Biochemist: The target is a DRBM domain-containing protein from Aspergillus, possibly just one domain of it: MAAAYSPQASKWQDKLNEYCTQAKIAPPVYNFFTDRRGGRTAWSTSVTIQSPTSLYPLKFNARYFYDGTNNAQEDAAEVALGKLPPLRQA

The starting design is a 90-residue minibinder: QSNYFPDASKLPKAERLRRLREELARVQRGGTPPVYPTPGPRPPDPDGIIVEIPQEEAARDFGPFASDRPLSAAEGIEVLKKLIRILERQ

Modelled complex:
């Protein structure tokens, strides 16, 4: 059986990491939420990003609960990238 | 829909603990609740038993359980005990 924390699709997570690197801010931090449904654990997440333009952190929630953490992180990363300001060249 | 996550659970902490402890007792007695998996991503549920898990604890303590696979009864017991412990601390 494959490991429970095997990497899967990470397109949006990789793009968000790249955004933070290019903006010279800390990597994203994902806090998770569980919900027990029908004997299974559903997962969601909220990702926190330092704002590149202010001192206040930005928080973006995944839209749904998922059977695993990776899809939750993908959702939250996609939401974050859709709302974060474009990077300006220095 | 816009403000419902992750504070969307309307259950007080004490009720969430009571329900998790009740589920744990059921599984420990060898009872398995009916499993009614929802296809695909699941919306937040205001009556959900929500537990917030910091990033480092999710990786350390839930990695094997945070993927889209069925858990054995023993694994389910371990997940429930961990969720109760986290929620008690909050």
């Amino acid at each position: 059986m494959a490991a429970a924390y095997s990497p899967q699709a990470s397109k949006w997570q990789d793009k968000l990491n790249e955004y933070c690197t290019q903006a010279k801010i800390a990597p994203p931090v994902y806090n998770f939420f569980t919900d027990r449904r029908g004997g299974r654990t559903a997962w969601s997440t909220s990702v926190t990003i330092q704002s590149p333009t202010s001192l206040y952190p930005l928080k973006f929630n995944a839209r749904y609960f998922y059977d695993g953490t990776n899809n939750a992180q993908e959702d939250a990363a996609e939401v974050a990238l859709g709302k974060l300001p474009p990077l300006r060249q220095a | 829909q816009s403000n419902y996550f992750p504070d969307a659970s309307k259950l007080p902490k004490a009720e969430r603990l009571r329900r998790l402890r009740e589920e744990l007792a059921r599984v420990q007695r060898g009872g398995t609740p009916p499993v009614y998996p929802t296809p695909g991503p699941r919306p937040p549920d205001p009556d959900g038993i929500i537990v917030e898990i910091p990033q480092e604890e999710a990786a350390r303590d839930f990695g094997p359980f945070a993927s889209d696979r069925p858990l054995s009864a023993a694994e389910g017991i371990e997940v429930l005990k961990k969720l109760i412990r986290i929620l008690e601390r909050q």

How does it sit?

Structural biologist: Every structure here, and every gain, loss or tie in binding, is computed rather than measured. The binder's strand around I50 to I53 pairs with the target's strand at F32 to T34. Binder F62 and A66 rest on target W43, binder E23 forms a salt bridge with target R36, and the binder loop carrying P41 and R42 lies along target Y64 to D67.

Biochemist: Binder P41 packs against target Y64 and Y66. In which direction does P41L push predicted binding?

Structural biologist: Downward. Leucine touches the same tyrosines, so the contacts don't explain it. Proline's ring may help by stiffening the loop.

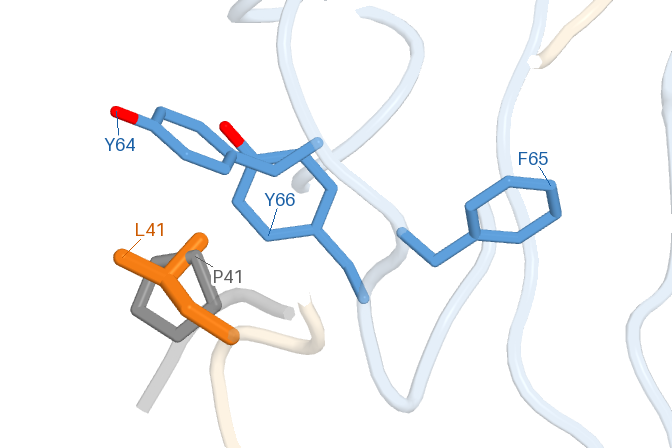
P41L beside target Y64, F65 and Y66, with the old side chain gray, the new one orange and the target's residues blue. Dashes in these pictures mark polar contacts in a single prediction; the discussion ignores those that don't recur across predictions.

Biochemist: Binder A66, in a loop, touches target W43 and T69 and makes a backbone hydrogen bond with T69. Would A66W leave binding unaffected?

Structural biologist: No, predicted binding drops sharply, and the variant has no reliable placement on the target. Tryptophan is probably too bulky where the backbones come so close.

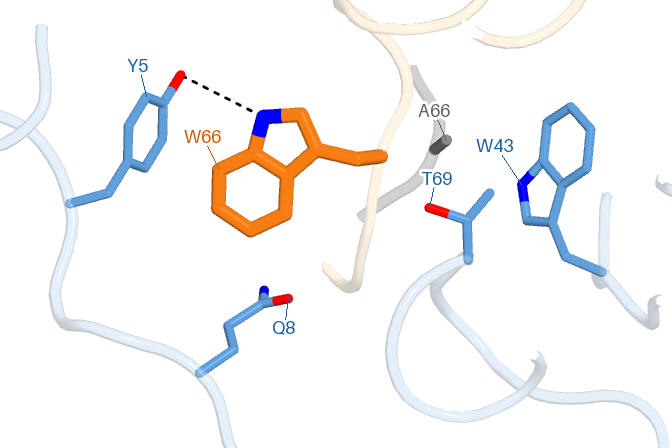
A66W with target Y5, Q8, W43 and T69.

Biochemist: E23, in the binder's first helix, has that salt bridge with target R36. Does E23G retain, exceed or fall short of the starting design's binding?

Structural biologist: It is predicted to fall short. Glycine makes no lasting contact, and binder P6 leaves target F33. Losing the charge pair is a likely cause, and glycine may also loosen the helix.

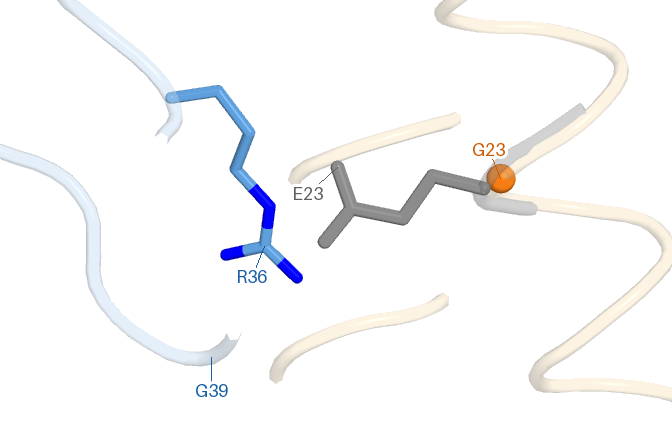
E23G with target R36 and G39.

Biochemist: Binder loop residues Y36 and F65 only graze target G38 and W43, respectively. Which way does Y36N+F65L move binding?

Structural biologist: Upward, in the prediction, so this becomes the current lead. Neither new residue keeps a steady contact, but binder Q55 gains a backbone hydrogen bond with target Y30. Shedding the aromatic rings may let the binder settle better, though I can't divide the credit between the mutations.

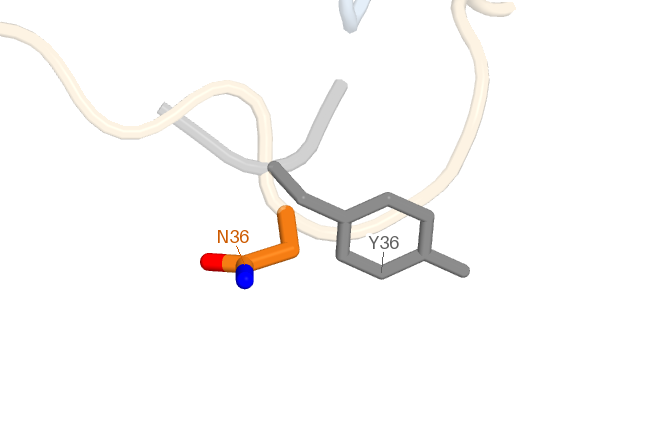
Y36N, with no target residue close enough to be drawn.

Biochemist: In the current lead, binder loop residue G48 brushes target D35, while strand residue E52 hydrogen-bonds to target N31 and packs against N31 and F33. Is binding indifferent to G48S+E52Q?

Structural biologist: No, it is expected to fall steeply. Serine gains a hydrogen bond to target D35, but glutamine keeps only F33, and binder Q55 loses target V29. The lost N31 bond or a loop that needs glycine's flexibility could be responsible.

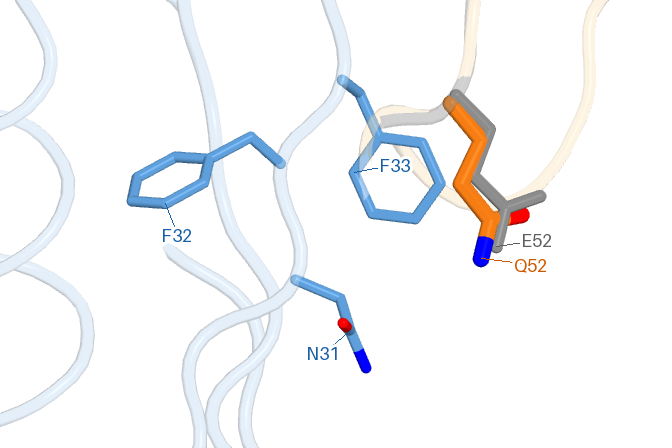
E52Q with target N31, F32 and F33.

Biochemist: Binder loop residue D68 lies against target D67. How does D68E compare with the current lead?

Structural biologist: It exceeds it in predicted binding and takes over, keeping Y36N+F65L. Glutamate touches target D67, G68 and N71, hydrogen-bonding to the backbone of G68 and N71 and to the N71 side chain. The extra methylene seems to bring the carboxylate within reach of partners that aspartate misses.

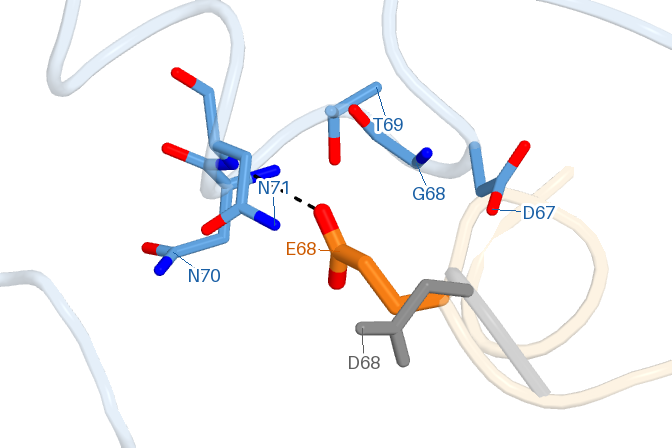
D68E with target D67, G68, T69, N70 and N71.

Biochemist: With binder E68 holding target G68 and N71 that way, where does E68G send binding?

Structural biologist: Downward, by the computation. Glycine merely skims target R40, D67 and G68. The hydrogen bonds disappear with the side chain, which supports the idea that they matter.

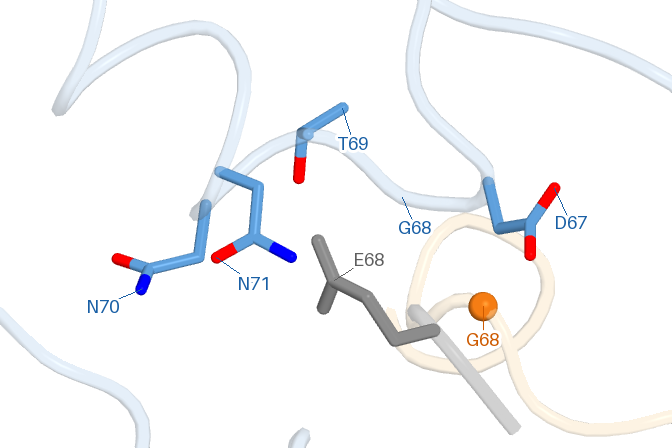
E68G with target D67, G68, T69, N70 and N71.

Biochemist: V79, in the binder's third helix, has only slight contact with target T41. Would E68G+V79Q, which also replaces that hydrogen-bonding glutamate, leave binding unchanged?

Structural biologist: No, modelled binding declines. Glutamine packs against target T41 and hydrogen-bonds to it and to R36, while glycine hardly reaches D67 and G68. The new bonds apparently don't make up for the missing glutamate.

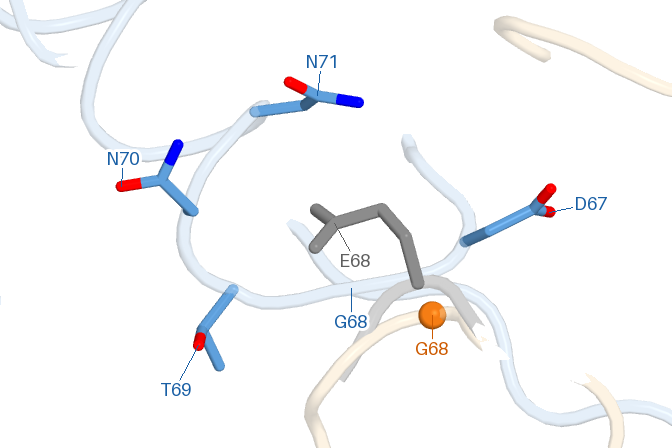
E68G, from the paired variant, with target D67, G68, T69, N70 and N71.

Biochemist: Binder N36 now brushes target G38, and binder L65 has no stable contact. Does N36Y+L65F, restoring both aromatics, match, beat or trail the current lead?

Structural biologist: It trails far behind in predicted binding. Tyrosine packs against target G39 and R40, and phenylalanine grazes W43. However, binder Q55 loses its backbone pairing with target Y30, and binder E68 loses part of its hold on target G68 and N71. The larger rings may shift the binder away from better contacts.

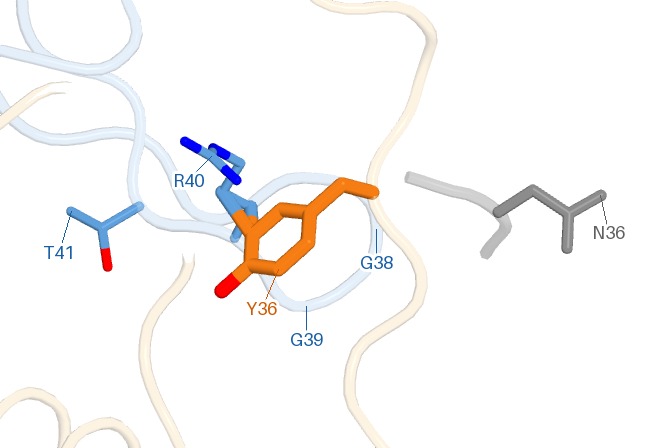
N36Y with target G38, G39, R40 and T41, the old binder overlaid on the new pose.

Biochemist: Binder loop residue P33 skims target G39, as binder V79 does target T41. In which direction does P33V+V79Q push binding?

Structural biologist: Steeply downward, the prediction says. Valine only brushes target G38 and G39, while glutamine again bonds to R36 and T41. The contacts offer no clear explanation, but the loop may depend on proline for its shape.

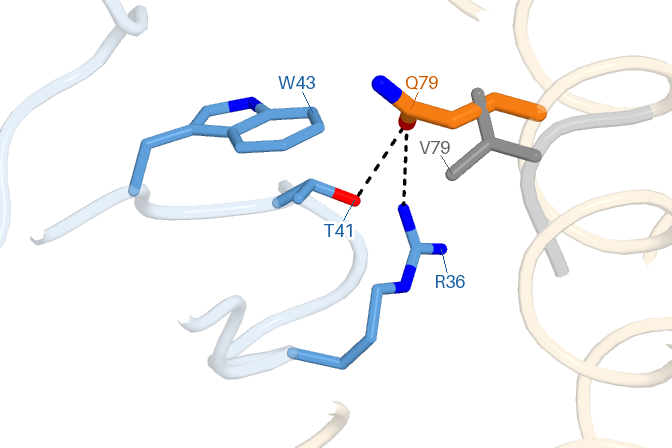
V79Q with target R36, T41 and W43.

Biochemist: Besides bonding to target G68 and N71, binder E68 touches the acidic target D67. Would binding be unaffected by E68R?

Structural biologist: No, a large drop is predicted. Arginine only packs against D67, the hydrogen bonds vanish, and binder R42 loses its salt bridge with that aspartate. Arginine can't accept hydrogen bonds as a carboxylate does, and it may disturb the existing charge pair.

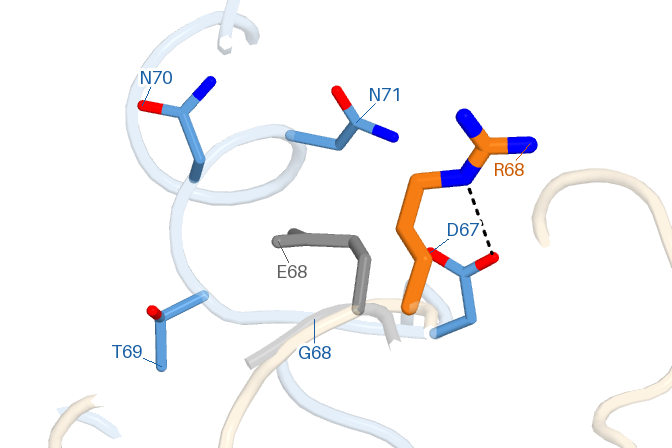
E68R with target D67, G68, T69, N70 and N71.

Biochemist: Binder E52 bonds to target N31 and rests on F33. Does E52D retain, exceed or fall short of the current lead's binding?

Structural biologist: It is computed to fall short. Aspartate keeps F33 but loses N31, and binder Q55 loses its backbone pairing with target Y30, although some contacts appear elsewhere. The charge is unchanged, so reach probably matters.

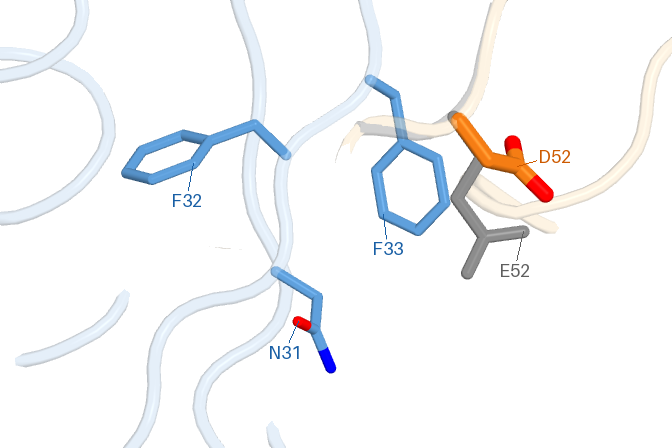
E52D with target N31, F32 and F33.

Biochemist: Binder P41 sits against target Y64 and Y66, and the backbone of P43, in the same loop, bonds to target R37. Which way does P41N+P43T take binding?

Structural biologist: Far downward, as modelled. Asparagine still touches both tyrosines, but threonine meets target Y64 instead of bonding to R37. Binder D45 gains a salt bridge with R37, while binder R42 stops packing there. The loop seems to rearrange without its prolines, though neither mutation can be singled out.

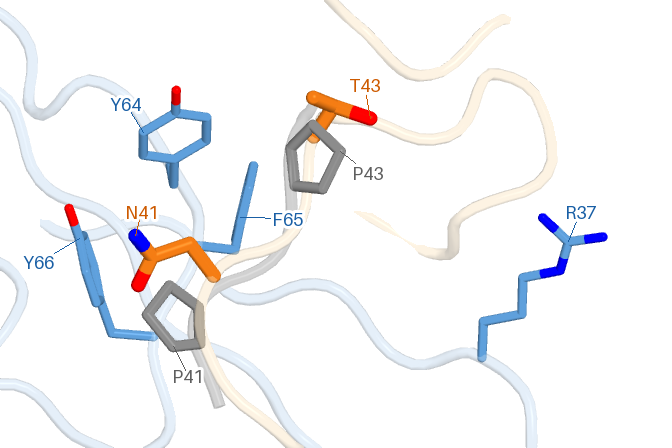
P41N+P43T with target R37, Y64, F65 and Y66.

Biochemist: Is it true that E68Y, replacing the binder glutamate that bonds to target G68 and N71, would leave binding as it is?

Structural biologist: No, it is expected to weaken. Tyrosine packs against target P7 and D67 without making those bonds. Added surface seems a poor substitute for a well-placed carboxylate.

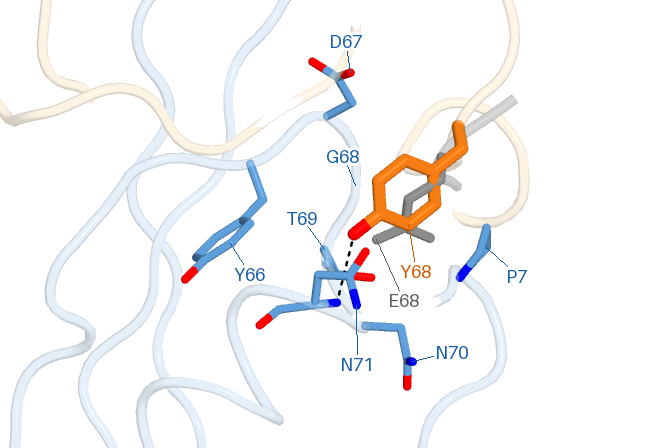
E68Y with target P7, Y66, D67, G68, T69, N70 and N71.

Biochemist: Binder L65 makes no steady contact, and binder V79 just reaches target T41. Where does L65F+V79Q stand against the current lead?

Structural biologist: Far short, in predicted binding. Phenylalanine grazes target W43 and T69, and glutamine bonds to T41, but binder E68 loses its bonds to the backbone of target G68 and N71. N36Y+L65F also weakens that grip, so I suspect the phenylalanine, although it never appears as a lone mutation.

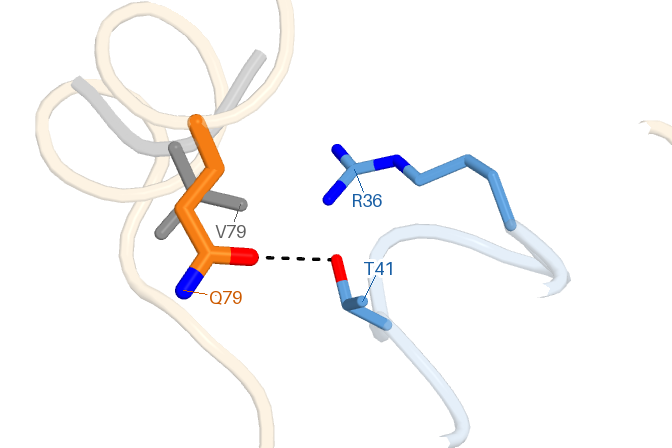
V79Q with target R36 and T41.

Biochemist: Binder P33 brushes target G39, and strand residue I50 packs against target F33, D35 and F65. In which direction does P33V+I50L push binding?

Structural biologist: Sharply downward, by the prediction. Valine still only skims G39, and leucine keeps D35 and F65 but loses F33. Isoleucine's branching may suit the strand better, but both variants containing P33V fare badly, so the cause stays open.

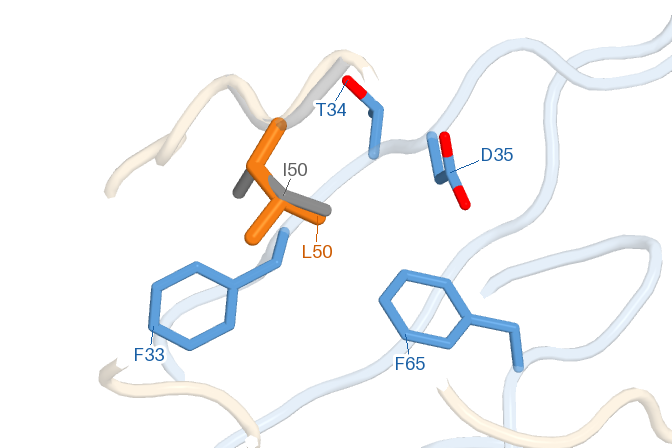
I50L with target F33, T34, D35 and F65.

Biochemist: Which design comes out best overall?

Structural biologist: The one carrying Y36N+F65L+D68E. Its modelled interface is confident, and it is predicted to bind far better than the start: QSNYFPDASKLPKAERLRRLREELARVQRGGTPPVNPTPGPRPPDPDGIIVEIPQEEAARDFGPLASERPLSAAEGIEVLKKLIRILERQ

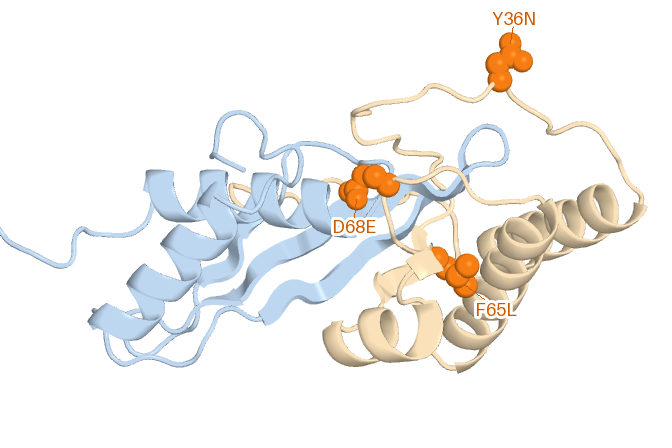
The whole final complex, target pale blue and binder pale orange, with side chains that differ from the start as orange spheres.

Biochemist: So what does this target want from a binder?

Structural biologist: The predictions favor a binder strand paired with target F32 to T34, with I50 against target F33 and F65, and a full-length glutamate at 52 reaching target N31. They favor glutamate at binder 68 for target G68 and N71, and at 23 for target R36, with binder R42 paired to target D67. Binder 66 is best kept small beside target W43 and T69, and 41 as proline against the target's tyrosines. On evidence from paired mutations only, they also favor prolines at binder 33 and 43, asparagine at 36 and leucine at 65.

They disfavor bulk at binder 66, aromatics at 36 and 65 together, and shortening or replacing those glutamates, especially with arginine at 68. Extra hydrogen bonds, like those from binder Q79, bring no predicted gain in any combination tried.